Engineer: The target is an SDR family NAD(P)-dependent oxidoreductase from Sphingomonas.

Target sequence: MNGTAVVVGASEGIGAAIEAALIDEGAHGKVYGFARDRAGPERIDSLDEASIAAAAAHVGAGPAPSLVVIATDTGGVDHPSIADISREALERAFAINAIGPALVAKHFLPLLPTTGTPLLVMISGRDGSITDNRLGGGYARRASRAALTMLVKTLAIESTRAARRAVIVAIDPGNPADPERAALQILDGIEALGVRDSGKFLSWDGTEIAP

Starting binder: GTEERIDELNDERADLIEQIVDLTVEEYEIMAANPPDDPEAKAELKAIYREIDALYARLKDVLMEYSALSGEHLSDEDIAQKIRDEAKARFAAQ

This is the structural model for those sequences.
């Protein structure tokens, strides 16, 4: 039994698939699934830090989580051209894909054990890689995911300096057309992660993606 | 011209879809024939997933160029669902 697992963004897509796979695996004594459309103590809205703090307090009242997965995403089609961008779309993408995950980490990182190899996993995407960007387009999604990669690296550096055991990574789930496949691959891959992996941007298959 | 390029992109999309369907059927065959934790099966599946991932990456390129030329946006999520449905149907028929 690996203690408690937490999934933020659990109501659809890769987050729902990861929650379901964790429950089916049965290795954790409790799996918390948080989402914007859930009620009461199971609600997290990335745009509402109070909801994040309340969820963290709820989890903190029980056994410490060994795994926190942040799988929030704006979804939908991002705009292909500079002419299509809007302040509102950019602000929403950053709020959900970067700021929200950072605030989740702010409230959940203190709950992770100081021993073992607890994991804080942020689901991102390869389209946030500056090095790999050949197609262009996708301004809001690409920029907000690049910001998340920087936040993961910065947090990992801080955590290592504080002698925390938490391994903090960003993971590209691959082409998420099959979220159940992606969830199983991610869960298999993170079993092998150790402290030297903290701060990395990884593919679902465990290989490192250039930022 | 533009119409000829659009036809080429439609042909490439269809070919990519067929390749992904074929690989997804192969995935299901490996899963059906092996215990879920078999190391050789897991290695084969990982190789198949890498091929599928590369084909989807090329499909995304094709869809973006198609959209730029035609003004029509095709959903990669809808295409992926159709691929899974077709692969399931083919696997069940054998």
């Amino acid at each position: 039994m690996n203690g408690t697992a937490v999934v933020v963004g659990a109501s659809e897509g890769i987050g729902a698939a990861i929650e379901a796979a964790l429950i089916d695996e049965g290795a954790h004594g409790k799996v918390y699934g948080f989402a914007r459309d859930r009620a009461g103590p199971e609600r997290i809205d990335s745009l509402d830090e109070a909801s994040i703090a309340a969820a963290a307090a709820h989890v903190g009242a029980g056994p410490a989580p060994s795994l926190v997965v942040i799988a929030t995403d704006t979804g939908g089609v991002d705009h292909p051209s500079i002419a299509d961008i809007s302040r509102e779309a950019l602000e929403r993408a950053f709020a959900i894909n970067a700021i929200g995950p950072a605030l989740v980490a702010k409230h959940f990182l203190p709950l992770l054990p100081t021993t073992g190899t607890p994991l804080l996993v942020m689901i991102s995407g390869r389209d946030g890689s500056i090095t790999d960007n050949r197609l262009g387009g996708g301004y809001a999604r690409r920029a907000s995911r690049a910001a998340l990669t920087m936040l993961v690296k910065t947090l990992a550096i801080e955590s290592t300096r504080a002698a925390r055991r938490a391994v903090i990574v960003a993971i590209d789930p691959g082409n998420p057309a099959d979220p159940e496949r992606a969830a199983l691959q991610i869960l298999d891959g993170i079993e092998a992660l150790g402290v030297r992996d903290s701060g990395k941007f990884l593919s679902w298959d465990g290989t490192e993606i250039a930022p | 011209g533009t119409e000829e390029r659009i036809d080429e992109l439609n042909d490439e999309r269809a070919d990519l879809i067929e390749q992904i369907v074929d690989l997804t059927v192969e995935e299901y065959e490996i899963m059906a024939a092996n215990p879920p934790d078999d190391p050789e099966a897991k290695a084969e599946l990982k190789a198949i997933y890498r091929e599928i991932d590369a084909l989807y990456a090329r499909l995304k390129d094709v869809l973006m160029e198609y959209s730029a030329l035609s003004g029509e946006h095709l959903s990669d999520e809808d295409i992926a669902q159709k691929i899974r449905d077709e692969a399931k149907a083919r696997f069940a028929a054998q």

Analyst: All structures and outcomes here are computational predictions, not experimental measurements.

Engineer: The first mutant has glutamate in place of Lys42, methionine in place of Asp53 and glutamine in place of His73. What happens?

Analyst: Lys42 forms a salt bridge with target Asp188, Asp53 hydrogen-bonds to target Asn175 and Trp204, and loop residue His73 has no steady contact. The calculation disfavors the mutant and finds no reliable pose. Charge reversal and lost hydrogen bonds could both contribute.

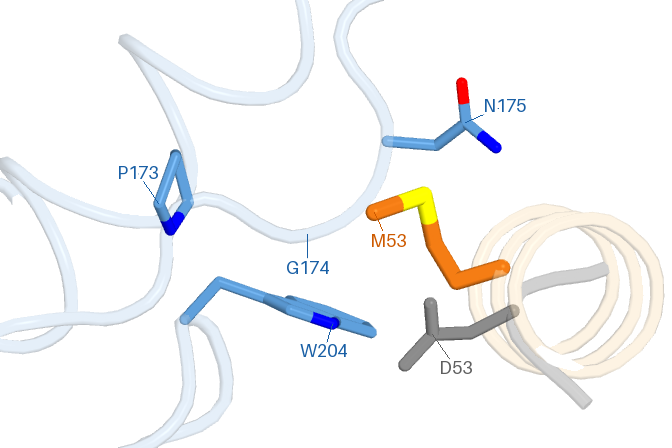
Methionine (orange) in place of Asp53 (gray), with target Asn175 and Trp204 (blue). These views use one predicted model apiece and draw its polar contacts as dashes; a bond that most other predictions lack is treated as absent in the text.

Engineer: What about glutamate in place of Tyr49, methionine in place of Asp53 and tyrosine in place of Asp61?

Analyst: All sit on helix 2. Besides Asp53's hydrogen bonds, Tyr49 rests against target Arg181, Gln185 and Trp204, and Asp61 against target Leu135. This is disfavored, with uncertain placement, perhaps because ring packing and polar bonds disappear together.

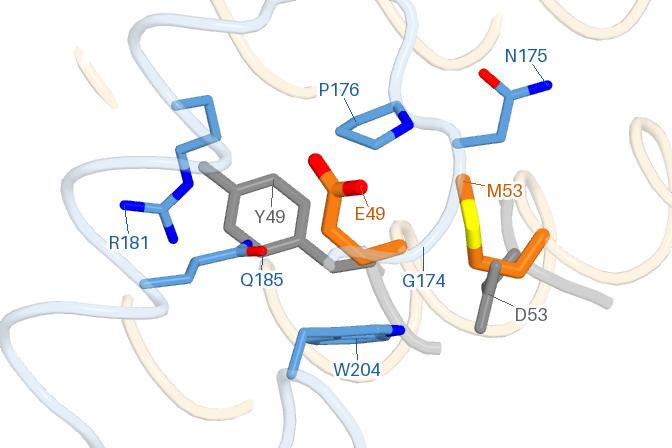
Methionine in place of Asp53 and glutamate in place of Tyr49, with target Asn175, Arg181 and Trp204.

Engineer: And valine in place of Ile30, lysine in place of Met31 and tyrosine in place of Met64?

Analyst: The first two, on helix 1, lack steady contacts, while Met64 on helix 2 grazes target Leu135 and Gly136. The mutant is favored and becomes the parent sequence. Only Tyr64 of the three engages the target, its ring plausibly covering Leu135 better, though its effect is not isolated.

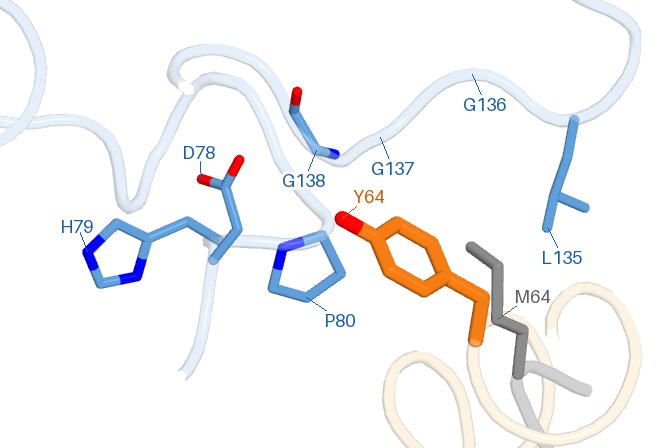
Tyrosine in place of Met64, with target Pro80 and Leu135.

Engineer: How about glutamine in place of Tyr56, asparagine in place of Tyr64 and tryptophan in place of Arg84?

Analyst: The tyrosines lie against target Asn175 and Leu135, respectively, and Arg84 on helix 3 hydrogen-bonds to target Ala177's backbone. The calculation strongly disfavors this. No dependable pose emerges, possibly because small amides cannot replace the rings' packing.

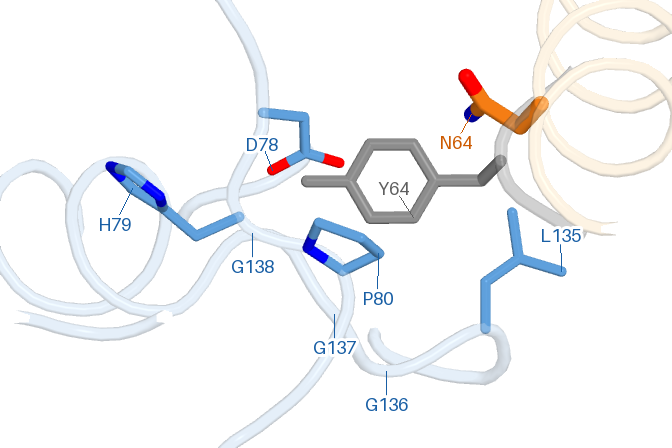
Asparagine in place of Tyr64, with target Pro80 and Leu135.

Engineer: What of aspartate in place of Arg50, glutamine in place of His73 and valine in place of Ala80?

Analyst: Arg50 on helix 2 lies on target Trp204 and pairs with target Asp205. His73 has no steady partner, and Ala80 on helix 3 meets target Ala177. This mutant is heavily disfavored and cannot be placed confidently. Repulsion from Asp205 is a likely contributor.

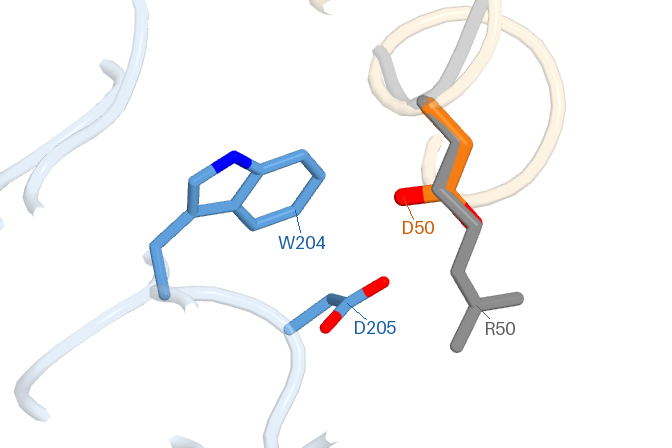
Aspartate in place of Arg50, overlaid on the parent's pose, with target Trp204 and Asp205.

Engineer: And asparagine in place of Tyr56, serine in place of Tyr64 and tryptophan in place of Arg84?

Analyst: The old residues touch target Asn175, Leu135 and Ala177. The combination is disfavored, leaving the pose unresolved. Either lost aromatic packing or the bulky tryptophan could be responsible.

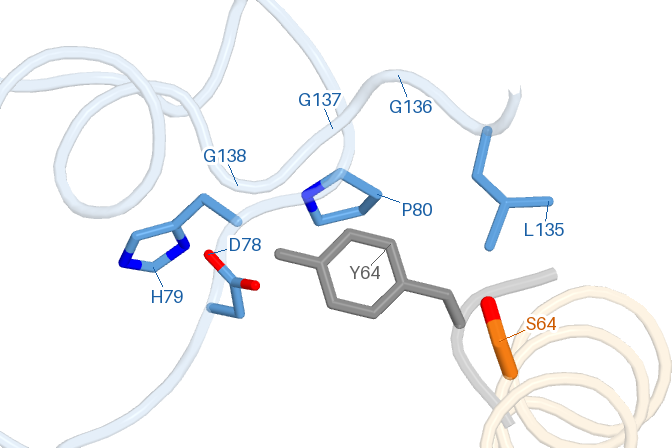
Serine in place of Tyr64, with target Pro80 and Leu135.

Engineer: What follows from histidine in place of Arg50 and proline in place of Tyr56?

Analyst: Arg50 contacts target Trp204 and Asp205, and Tyr56 target Asn175. The pair is strongly disfavored, with no trustworthy pose. Mostly neutral histidine probably loses the salt bridge, and proline may distort helix 2.

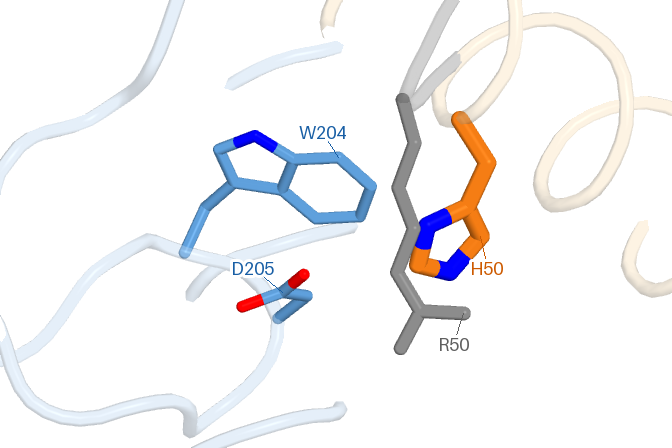
Histidine in place of Arg50, with target Trp204 and Asp205.

Engineer: How about phenylalanine in place of Tyr49 and glutamate in place of Asp53?

Analyst: Tyr49 meets target Arg181, Gln185 and Trp204, while Asp53 bonds to Trp204 and target Asn175's backbone. The calculation favors the pair, and both join the parent sequence. Phe49 keeps the same partners, suggesting the hydroxyl is dispensable. Glu53 keeps the Trp204 bond but approaches the like charge of target Asp172, and binder Lys60 now bonds to Asn175. These mixed changes do not clearly explain the gain.

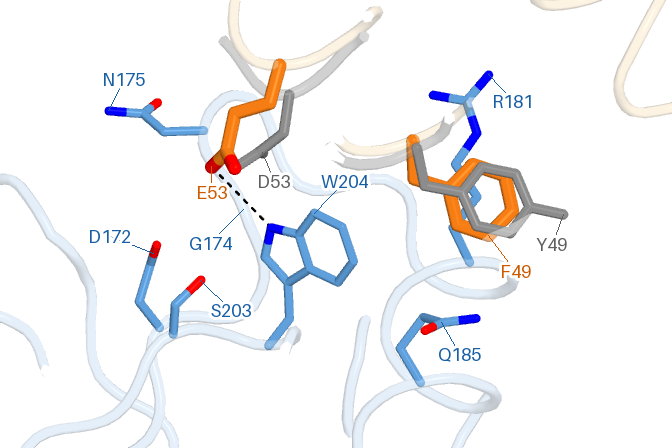
Glutamate in place of Asp53 and phenylalanine in place of Tyr49, with target Asp172, Arg181 and Trp204.

Engineer: And aspartate in place of Phe49, valine in place of Arg50 and histidine in place of Asp61?

Analyst: Phe49 and Arg50 both lean on target Trp204, while Arg50 pairs with target Asp205 and Asp61 with target Arg134. The mutant is disfavored by a wide margin. Its pose is uncertain, plausibly because it gives up both the ring and complementary charges.

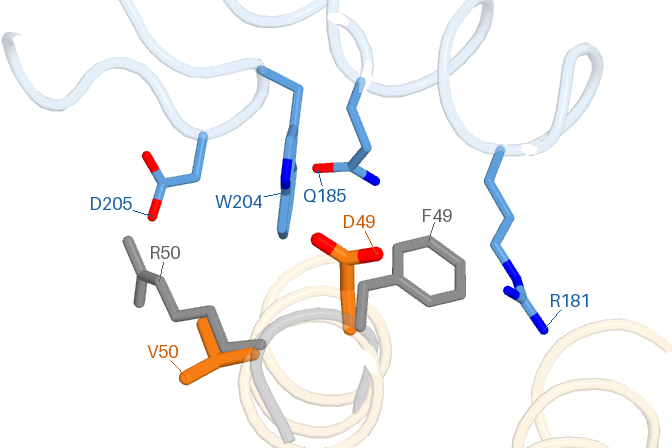
Aspartate in place of Phe49 and valine in place of Arg50, overlaid on the parent's pose, with target Arg181, Trp204 and Asp205.

Engineer: What about lysine in place of Tyr28, phenylalanine in place of Lys31 and glutamine in place of Arg50?

Analyst: The first two, on helix 1, have no steady partners, while Arg50 holds target Trp204 and Asp205. The calculation strongly disfavors this. In a shifted pose, Lys28 pairs with target Asp178, and Phe31 meets target Glu180, Arg181 and Leu184. That apparently cannot offset losing Arg50's salt bridge and binder Tyr64's packing on target Leu135.

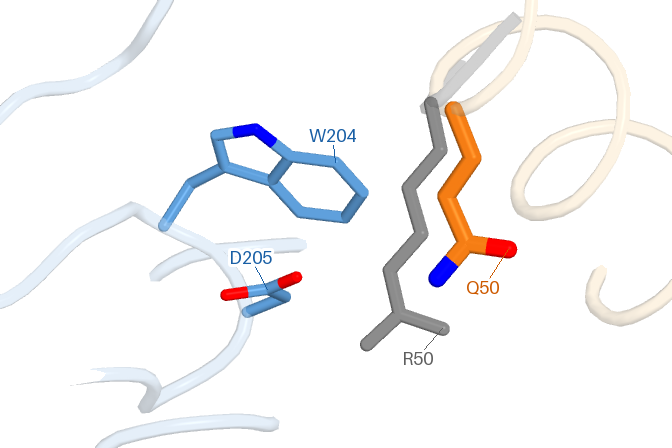
Glutamine in place of Arg50, with target Trp204 and Asp205.

Engineer: And just phenylalanine in place of Lys31 with glutamine in place of Arg50?

Analyst: Again Lys31 is unengaged and Arg50 pairs with target Asp205. This is disfavored, though less severely, so Lys28 seems unhelpful in that combination. The pose shifts, Phe31 meets target Arg181 and Leu184, and Gln50 hydrogen-bonds to Asp205, probably a poor substitute for a charge pair.

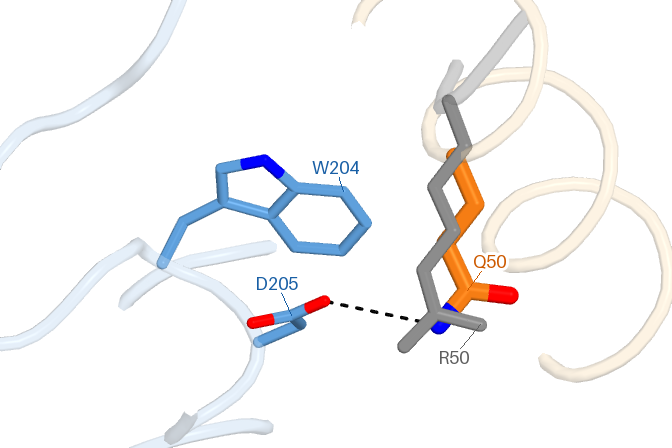
Glutamine in place of Arg50, with target Trp204 and Asp205.

Engineer: What of tryptophan in place of Thr24, valine in place of Glu27 and leucine in place of Phe49?

Analyst: All border target Arg181: from helix 1, Thr24 brushes it and Glu27 forms a salt bridge, while Phe49 presses against it. The mutant is heavily disfavored, without a reliable pose. Crowding, lost charge or the missing ring could each matter.

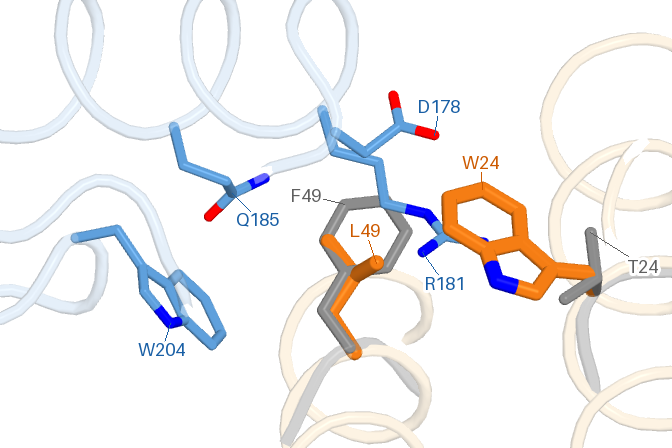
Leucine in place of Phe49 and tryptophan in place of Thr24, overlaid on the parent's pose, with target Asp178, Arg181 and Trp204.

Engineer: How about phenylalanine in place of Lys31 and asparagine in place of Asp37?

Analyst: Neither Lys31 nor loop residue Asp37 steadily touches the target. The calculation is about indifferent, so the parent sequence stays. Phe31 reaches target Arg181 and Leu184, but the pose shifts and binder Glu27 loses its salt bridge, so gains and losses may cancel.

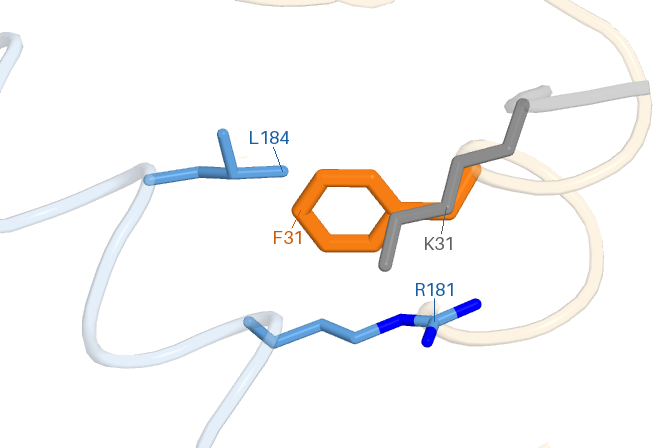
Phenylalanine in place of Lys31, with target Arg181 and Leu184.

Engineer: And tyrosine in place of Lys46 with serine in place of Ala80?

Analyst: Lys46 on helix 2 lies along target Trp204, and Ala80 skims target Pro176. The pair is strongly disfavored and has no settled pose. A rigid ring may fit poorly where flexible lysine sits, though serine could contribute.

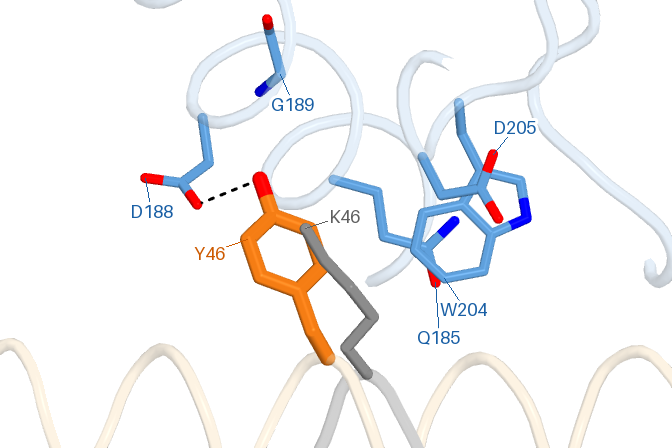
Tyrosine in place of Lys46, with target Asp188, Trp204 and Asp205.

Engineer: What about histidine in place of Glu53, glutamate in place of Lys60 and leucine in place of Ala80?

Analyst: Glu53 bonds to target Trp204, Lys60 to target Asn175, and Ala80 lightly touches target Pro176. The calculation disfavors this sharply and leaves the placement unclear. Disrupted hydrogen bonds and added bulk are plausible causes.

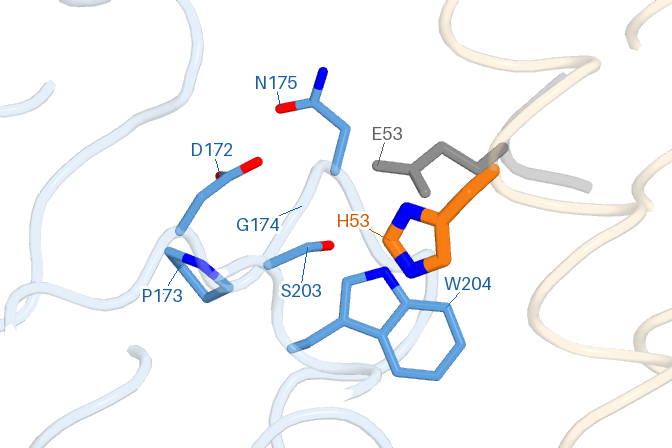
Histidine in place of Glu53, with target Asp172, Asn175 and Trp204.

Engineer: And lysine in place of Tyr28, phenylalanine in place of Lys31 and glycine in place of Ala80?

Analyst: Tyr28 and Lys31 lack steady contacts, and Ala80 only grazes target Pro176. Favored by the calculation, this becomes the parent sequence. Phe31 nestles against target Asp178, Glu180, Arg181 and Leu184, Lys28 scarcely reaches the target, and Gly80 has no steady partner. The pose shifts, and binder Glu53 leaves target Asp172. Glycine may make room for that shift, but no mutation can be credited alone.

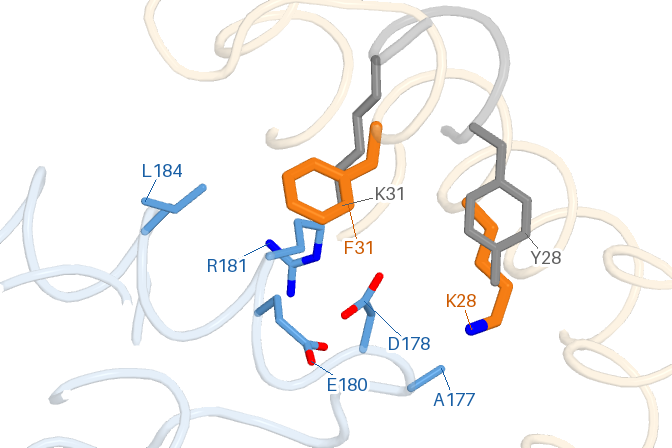
Phenylalanine in place of Lys31 and lysine in place of Tyr28, with target Asp178, Arg181 and Leu184.

Engineer: Which design is best overall?

Analyst: That one, which is strongly favored over the start and has a confidently predicted interface. It carries Lys28, Val30, Phe31, Phe49, Glu53, Tyr64 and Gly80.

Final sequence: GTEERIDELNDERADLIEQIVDLTVEEKEVFAANPPDDPEAKAELKAIFREIEALYARLKDVLYEYSALSGEHLSDEDIGQKIRDEAKARFAAQ

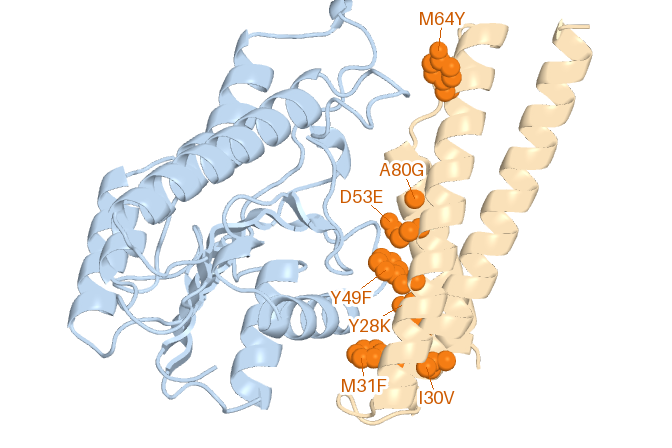
The final complex, with the target pale blue, the binder pale orange and side chains that differ from the start as orange spheres.

Engineer: What does this target want from a binder?

Analyst: The predictions favor a helix 2 built around target Trp204: an aromatic ring at binder position 49, lysine at 46, arginine at 50 to pair with target Asp205, and a carboxylate at 53 to hydrogen-bond near target Asn175. Tyrosines at 56 and 64 cover target Asn175 and Leu135. Binder Glu27, Lys42 and Asp61 complement target Arg181, Asp188 and Arg134, respectively. Phenylalanine at 31 adds packing near target Leu184, but is favored only alongside Lys28 and Gly80.

The predictions disfavor mutants that remove Arg50's charge, trade interface rings for small or polar side chains, reverse interface charges or put proline in helix 2. Since the mutations come in groups, each individual preference remains an inference.